Designing a nanobody against 3'-5' exonuclease domain-containing protein 2

The target is 3'-5' exonuclease domain-containing protein 2 from Cytophagales, possibly a single domain of it: MQPEQQPLFPEYISPEEVNALPLAHFEGKIVVITQPQHVAAAVAEIASQPVSGFDTETRPAFTRGESYNVSLVQLAIPDKVFLFRVNLCGLTPELTALFSSADTLKVGVALRDDIIGLQKLRPFEPAGFREIHDYVKDYGVRNTGLRKLAAILLGVRISKSQQTSNWENPVLTPNQLRYAATDAWVCLEMYRVLKEKGLVDDSD

The starting nanobody, numbered sequentially rather than by an antibody scheme, is: QVQLQESGGGLVQPGGSLRLSCAASGDISSFNELGWYRQSPGKQRELVATIYNNGYAAHVYSVKGRFTISRENAKNAWYLQMNSLKPEDTGVYYCHAFEVGVPDSWGQGTQVTVSS

Co-folded model of the target and the binder:
Amino acid sequence: MQPEQQPLFPEYISPEEVNALPLAHFEGKIVVITQPQHVAAAVAEIASQPVSGFDTETRPAFTRGESYNVSLVQLAIPDKVFLFRVNLCGLTPELTALFSSADTLKVGVALRDDIIGLQKLRPFEPAGFREIHDYVKDYGVRNTGLRKLAAILLGVRISKSQQTSNWENPVLTPNQLRYAATDAWVCLEMYRVLKEKGLVDDSD
Amino acid sequence: QVQLQESGGGLVQPGGSLRLSCAASGDISSFNELGWYRQSPGKQRELVATIYNNGYAAHVYSVKGRFTISRENAKNAWYLQMNSLKPEDTGVYYCHAFEVGVPDSWGQGTQVTVSS
Repeated sequence: MQPEQQPLFPEYISPEEVNALPLAHFEGKIVVITQPQHVAAAVAEIASQPVSGFDTETRPAFTRGESYNVSLVQLAIPDKVFLFRVNLCGLTPELTALFSSADTLKVGVALRDDIIGLQKLRPFEPAGFREIHDYVKDYGVRNTGLRKLAAILLGVRISKSQQTSNWENPVLTPNQLRYAATDAWVCLEMYRVLKEKGLVDDSD
Repeated sequence: QVQLQESGGGLVQPGGSLRLSCAASGDISSFNELGWYRQSPGKQRELVATIYNNGYAAHVYSVKGRFTISRENAKNAWYLQMNSLKPEDTGVYYCHAFEVGVPDSWGQGTQVTVSS
């Protein structure tokens, strides 16, 4: 029985419908952090915000027996996305303190796998993480993937062209930087839409 | 930032109808979502209805079947047709526009009062 739920969003969206949507990408400032001594100032700026968009990237394994650690952590705040190359700067105590803080939210999609991947680098107790789909599942949204959620909640399509690129390249390409920044930024934008609609908890 | 102006509010008896209009100072075709919100005395602003850039329209349960959102891109405008009005619909109604990556646009509000 579904009549008590408010049908504020389409239940799902087809690939054809997604392809008809306007393409969006992050156009603000991207800050790449590769050295441990630069992490603390970046984290302080992120922690000054009530919420940030969150994602990670890992070099894909194409050969049996290969496994790679998370190499990139993206944190989006208004008009700026920080890209922490944790294979270079490390998952420092400042970053794990941020991920353990209930005082600032990290919003994202499919967070369980991201958090487990980070915990392999350095143990921490996660706090303040919010799964975007959890805010909308009671309103009939069945799609859980980032690109489908962005299409449903924001009315845009975003590229997946760099999804399987090598995130351990010594220098990430401009396309990789934009792709990674966009993934975290849309999580923040989705949260903004949901907050405006009254779909997030006021205590958050 | 596009400027938005509501019109069509007023005083109406229960069971009556009003049609709210939102006029935008510029092209609305780039907005991902257009909407109507309301704020009742002593309460927080709440969503009433929204229409997405693909044409999908949604209405909150409390107004479903009574209110209808629509849009006219050629006139840079969107509307809320409000039928079978009830005293609990009383409040200030705001039009709203969302574009990804851009601060939201809001109108100044128009008063709707439903009373005997």

All structures and binding outcomes here are computed predictions, not laboratory measurements.

What happens when the first trial makes Y52->L and N53->Q in the binder's CDR2? Predicted binding is much weaker. Y52 packs against the target's F9 and hydrogen-bonds to its L8 backbone, while N53 bonds to the target's G155 backbone. Neither replacement keeps these contacts, and either loss could be responsible.

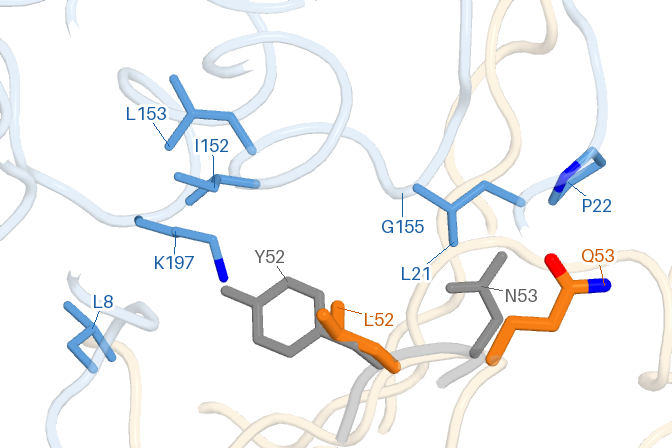
Y52->L and N53->Q near target L8 and G155, with old side chains gray, new ones orange and target residues blue. Throughout, dashed lines are the polar contacts of just the one model drawn; the text counts only contacts that most of the models share.

How does the binder fare with Y52->V, N53->D and A58->P in CDR2, plus G101->R in CDR3? It underperforms badly in silico. The original residues touch the target's L8, F9, G155 and E189, but the variant cannot be placed reliably on the target, so no single cause can be traced.

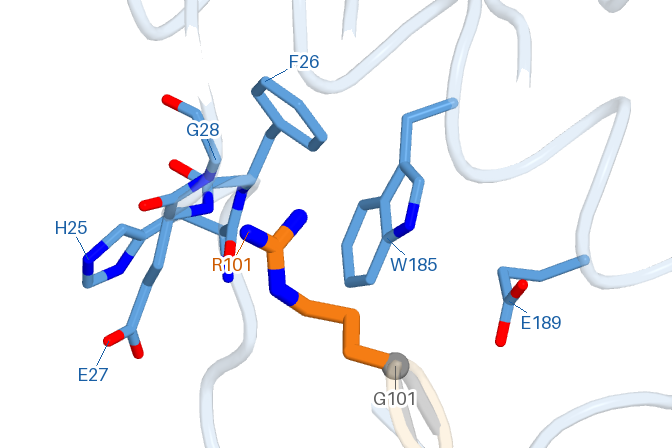
G101->R near target E27, W185 and E189, with the variant overlaid on the earlier design's pose.

What about E99->Q and V102->R, both in CDR3? The pair is predicted to be advantageous and enters the working design. Position 99 still only grazes the target's R192, and position 102 keeps its backbone hydrogen bond to that residue. The loop becomes more positive, but the contacts do not explain the gain.

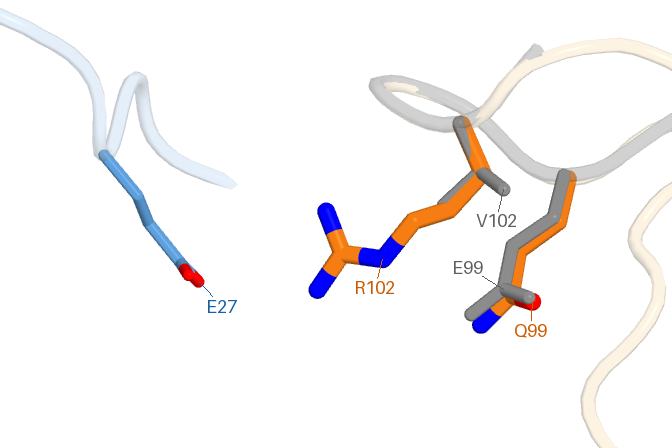
V102->R and E99->Q, shown with target E27.

Does Y56->F in CDR2 make a difference? It is predicted to be tolerated, with essentially no change, and the working design keeps tyrosine. Removing the hydroxyl costs hydrogen bonds to the target's backbone at P7 and F9, yet the ring still rests on F9 and P10. The ring appears to matter more than the hydroxyl.

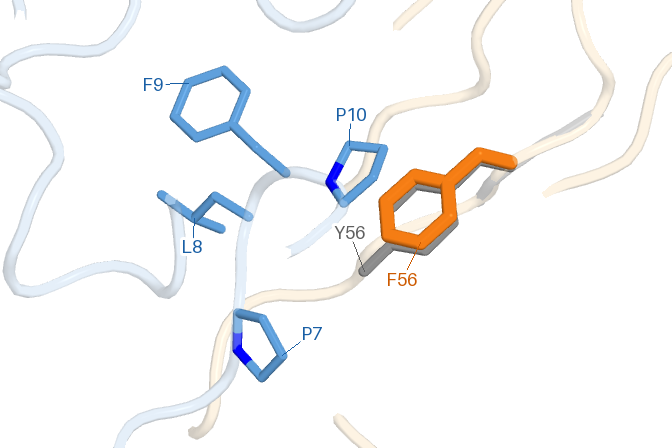
Y56->F beside target P7, L8, F9 and P10.

What does G101->A do in CDR3? Predicted affinity is lower. Alanine keeps the backbone hydrogen bond to the target's E189 and even adds packing against its W185. The contacts show no reason for the decline, though the loop may need a backbone shape that glycine adopts more easily.

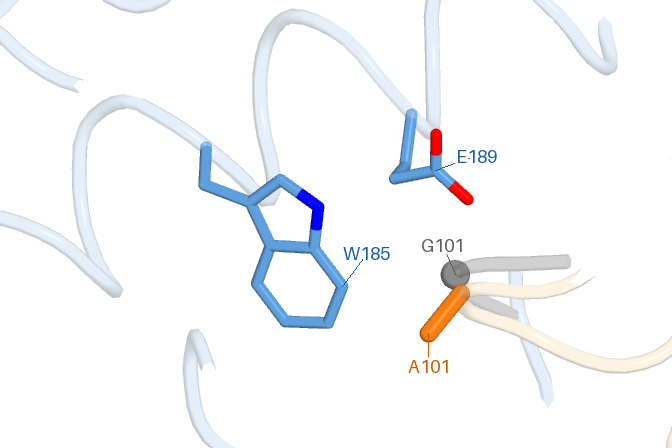
G101->A next to target W185 and E189.

And F98->Q, in the same loop? This mutation is predicted to be damaging. The binder's phenylalanine lies across the target's L154, R192 and V193, whereas glutamine reaches only V193. A flexible polar side chain probably covers this largely nonpolar patch less well, and new contacts from the binder's N32 and Y52 do not compensate.

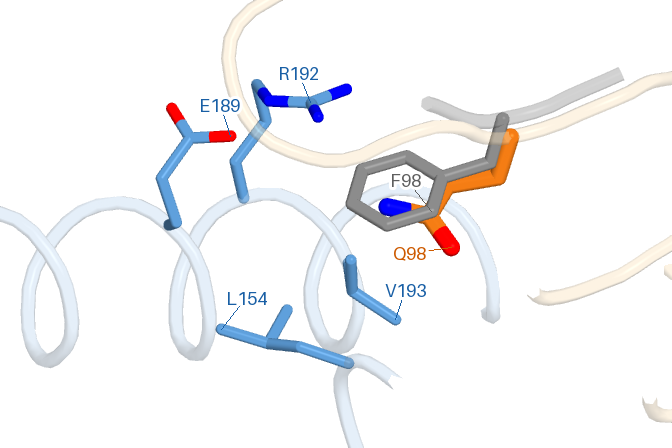
F98->Q among target L154, R192 and V193.

What follows from E33->W in CDR1 together with V100->N in CDR3? Predicted affinity is far lower. The mutations remove a salt bridge to the target's K197 and put a polar amide where valine meets the target's V156, W185 and E189. Either could hurt, and no dependable model of the complex emerges to separate them.

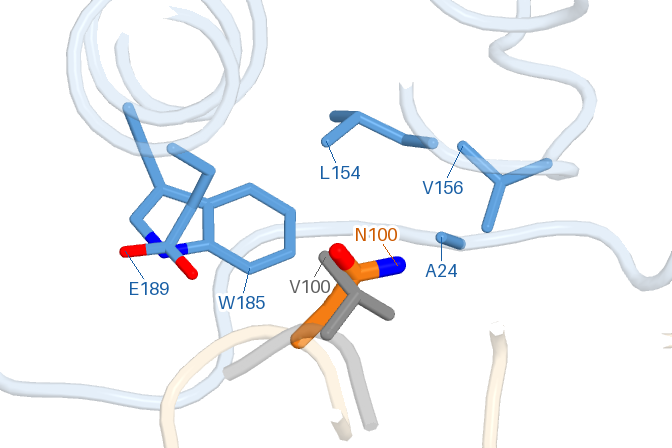
V100->N near target V156, W185 and E189.

How do G101->R and D104->N work together in CDR3? They are predicted to be severely damaging. R101 gains a salt bridge to the target's E27. N104 trades aspartate's salt bridge with the target's R192 for hydrogen bonds to R192 and E196, removing a like-charge encounter with E196. Losing that bridge, the glycine, or the binder's V100 packing on target E189 may outweigh these gains.

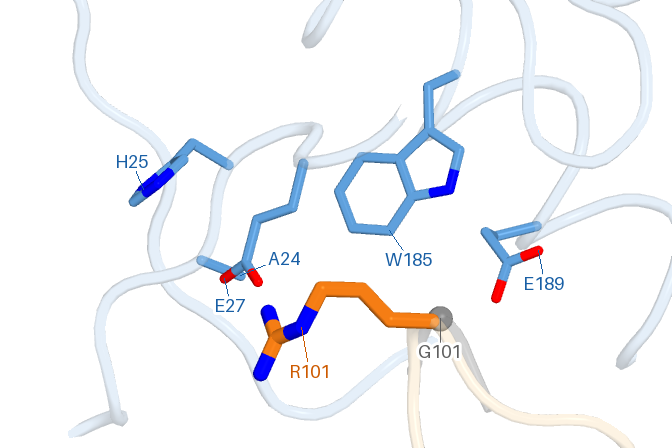
G101->R with target E27, W185 and E189.

What if Y56->T in CDR2 accompanies V100->L, R102->Y and D104->Q in CDR3? The variant underperforms by a wide margin in silico. The binder shifts on the target, and T56 touches the target's E17 instead of P7, F9 and P10. L100 keeps its pocket, but positions 102 and 104 both let go of target R192, and G101 loses its bond to target E189. The damage is too widespread to assign.

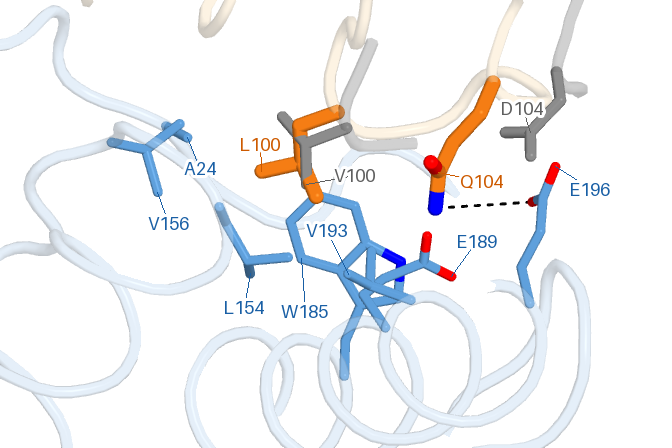
V100->L and D104->Q with target V156, W185, E189 and E196.

What is the effect of N32->I in CDR1? Predicted binding becomes much weaker. Asparagine only brushes the target's P22 and L154 to V156. Isoleucine packs against the target's G155, while the binder's V100 loses contact with target E189. These small changes hardly explain so large a drop, though a branched nonpolar side chain may fit poorly beside exposed backbone.

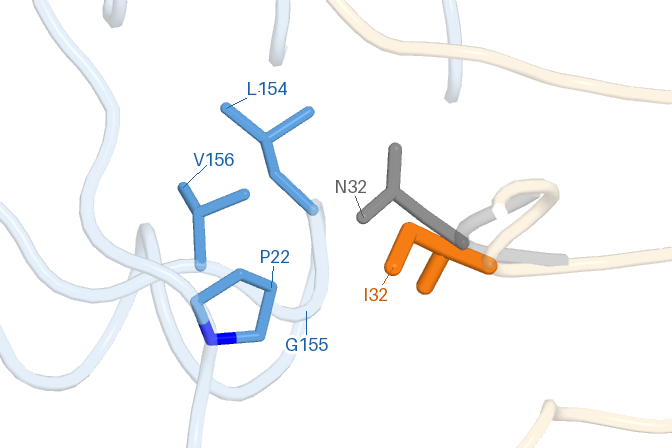
N32->I near target P22, L154, G155 and V156.

How does A58->G in CDR2 compare? It outperforms the working design in silico and is carried forward. Alanine presses on the target's L8, whereas glycine only skims Q6, P7 and L8. Removing the methyl group may let the binder settle differently against this target loop, since the neighboring Y56 now also packs on target Q6 and P7.

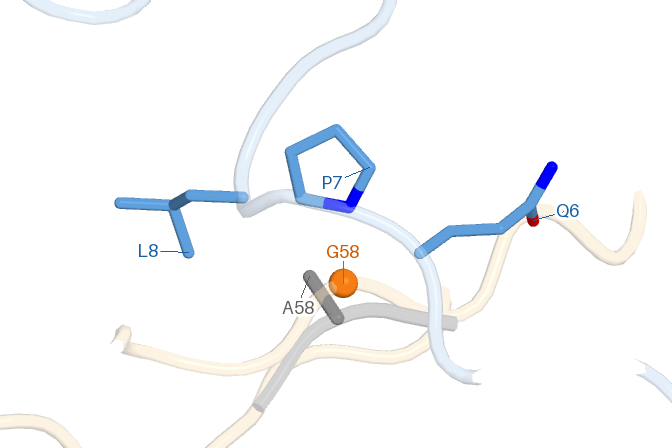
A58->G beside target Q6, P7 and L8.

What comes of N32->Y and E33->S in CDR1 with T50->D and N54->I in CDR2? Predicted affinity is lower. Y32 spreads over the target's I152 to G155, D50 takes over the salt bridge to target K197 that position 33 gives up, and I54 makes little contact. However, the binder's N53 and G101 lose their hydrogen bonds to target G155 and E189, so the new contacts may come at the expense of established ones.

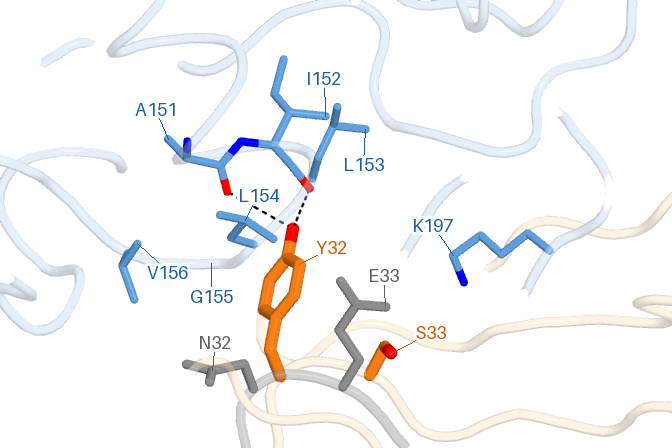
N32->Y and E33->S with target I152, L153, L154, G155 and K197.

What does the binder make of E33->S in CDR1 plus Y52->L, Y56->R and A57->D in CDR2? Its predicted binding is far weaker. S33 loses the bridge to the target's K197, L52 makes only faint contact, as Y52 does in the working design, and D57 finds no steady partner. R56 forms a salt bridge with target E17 but leaves Q6, P7 and F9. That bridge may be a poor substitute for a well-seated ring.

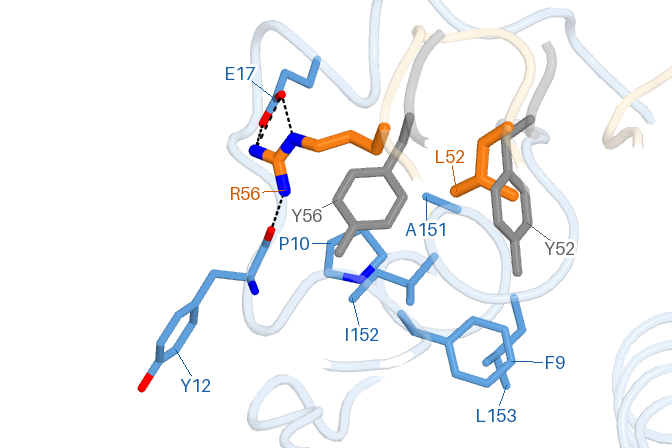
Y56->R and Y52->L with target F9, P10, Y12, E17 and I152.

Where do T50->S, Y52->W, N53->R and Y56->H, all in CDR2, lead? The set is predicted to be damaging. S50 keeps the hydrogen bond to the target's K197, and W52 packs broadly on its F9 and L153 to G155. But R53 exchanges the bond to target G155 for contact with P22, and the smaller H56 ring packs only on target P10, though it still bonds to nearby backbone. These losses could mask any benefit from tryptophan.

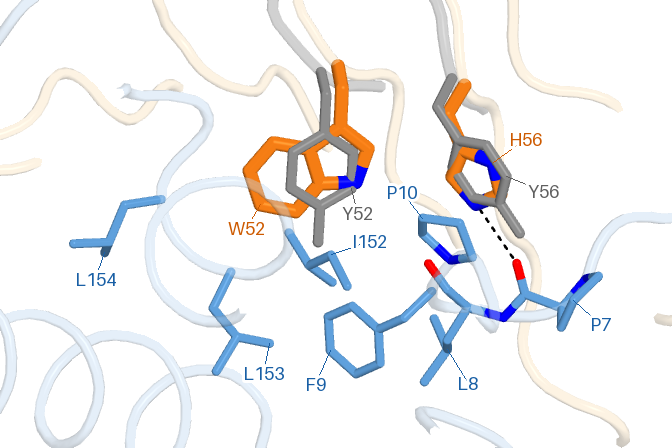
Y56->H and Y52->W with target P7, F9, P10, L153 and L154.

What results from Y56->G in CDR2 and D104->N in CDR3? Predicted affinity falls sharply. Glycine gives up all of tyrosine's contacts with the target's Q6 to P10, and N104 again replaces the salt bridge to target R192 with hydrogen bonds. The binder's V100 and W106 also lose packing. Both mutations plausibly contribute, and new bonds to the target's backbone elsewhere do not offset them.

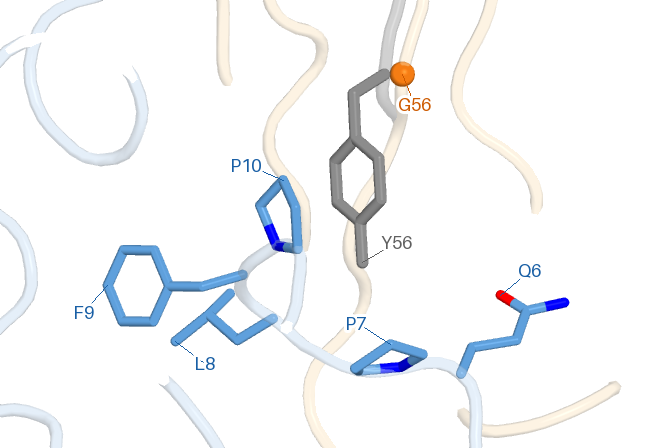
Y56->G beside target Q6, P7, F9 and P10.

How about E33->I in CDR1, N54->Y and Y56->F in CDR2, and R102->Y in CDR3? Predicted binding is stronger, and all four join the working design. Where N54 only grazes the target's L21, Y54 nestles among P10, I13, L21, I152 and G155 and hydrogen-bonds to the I152 backbone. I33 swaps the salt bridge to target K197 for packing on V193. F56 covers target P7 to P10, and Y102 retains the backbone bond to target R192. Filling the nonpolar pocket with Y54 is a plausible source of the gain, but no trial isolates it.

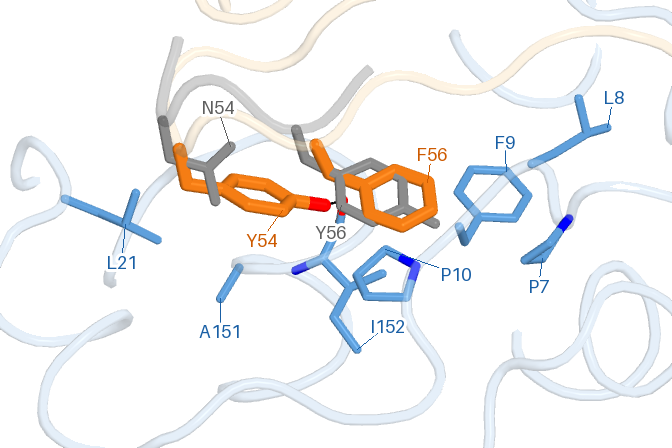
Y56->F and N54->Y with target P7, F9, P10, L21 and I152.

What changes with N53->L and Y54->W in CDR2? The variant underperforms in silico. Leucine has no side-chain group to bond with the target's G155 backbone and touches P22 instead. Tryptophan keeps the target's P10, I13 and L21 but loses I152 and G155, and the binder's N32 also releases G155. A looser hold on this stretch of backbone may explain the decline.

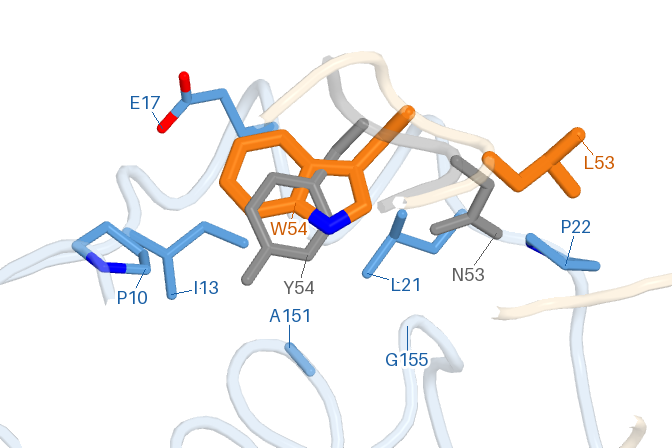
Y54->W and N53->L with target P10, I13, L21, P22 and G155.

What do N53->Y and H59->Y in CDR2 do alongside F98->Q and V100->W in CDR3? Predicted affinity is lower. W100 extends to the target's A24, H25 and V186, and Y59 forms a backbone-to-backbone bond with target P7. Yet Y53 gives up the bond to target G155, and Q98 again loses target L154 and R192. F98->Q is predicted to be damaging on its own, so it may hide the value of its companions.

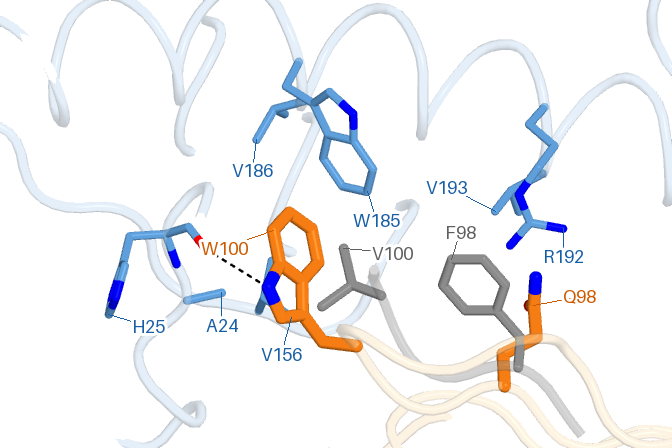
V100->W and F98->Q with target A24, H25, W185, R192 and V193.

The best design overall carries E33->I, N54->Y, Y56->F, A58->G, E99->Q and V102->Y, the last by way of arginine. Its predicted binding is far stronger than that of the starting nanobody, and its interface is modelled with confidence.

Its sequence is: QVQLQESGGGLVQPGGSLRLSCAASGDISSFNILGWYRQSPGKQRELVATIYNYGFAGHVYSVKGRFTISRENAKNAWYLQMNSLKPEDTGVYYCHAFQVGYPDSWGQGTQVTVSS

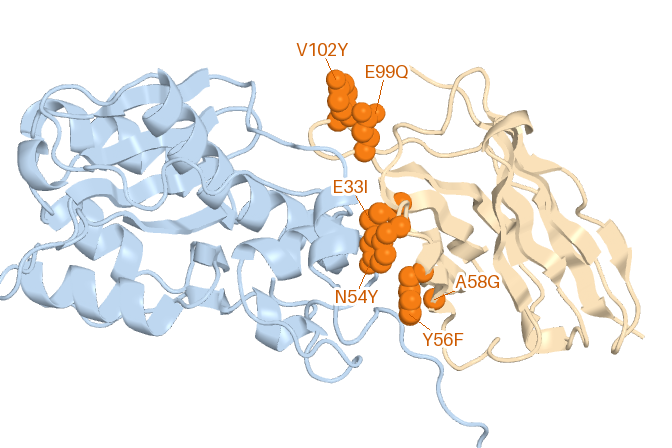
The final complex, with the target pale blue, the binder pale orange and side chains that differ from the start as orange spheres.

What, then, does this target want from a binder? In CDR2, the predictions favor aromatic rings against its nonpolar loop residues: tyrosine or phenylalanine at 56 over the target's P7 to P10, tyrosine at 52 against F9, L153 and L154, and tyrosine at 54 between P10, I13, L21 and I152. Glycine is preferred to alanine at 58. The binder's N32 and N53 offer small polar side chains to the target's G155 backbone, and every variant replacing either one underperforms in silico, although only position 32 is tested alone.

Along the target's helix from W185 to K197, the predictions favor keeping the binder's F98 on L154, R192 and V193, and G101 beside E189. The best design also retains V100 against the target's V156 and W185, and D104 paired with its R192, though neither is varied alone. Binder position 102 bonds through its backbone and accepts varied side chains, while position 33 can do without its salt bridge.

The predictions argue against a polar substitute for the binder's F98, a side chain at 101, isoleucine at 32 and, less certainly, losing the ring at 56 or the charge at 104. New salt bridges to the target's E17 or E27 do not rescue the variants that form them, and added contacts seem most useful when the existing packing and backbone bonds survive.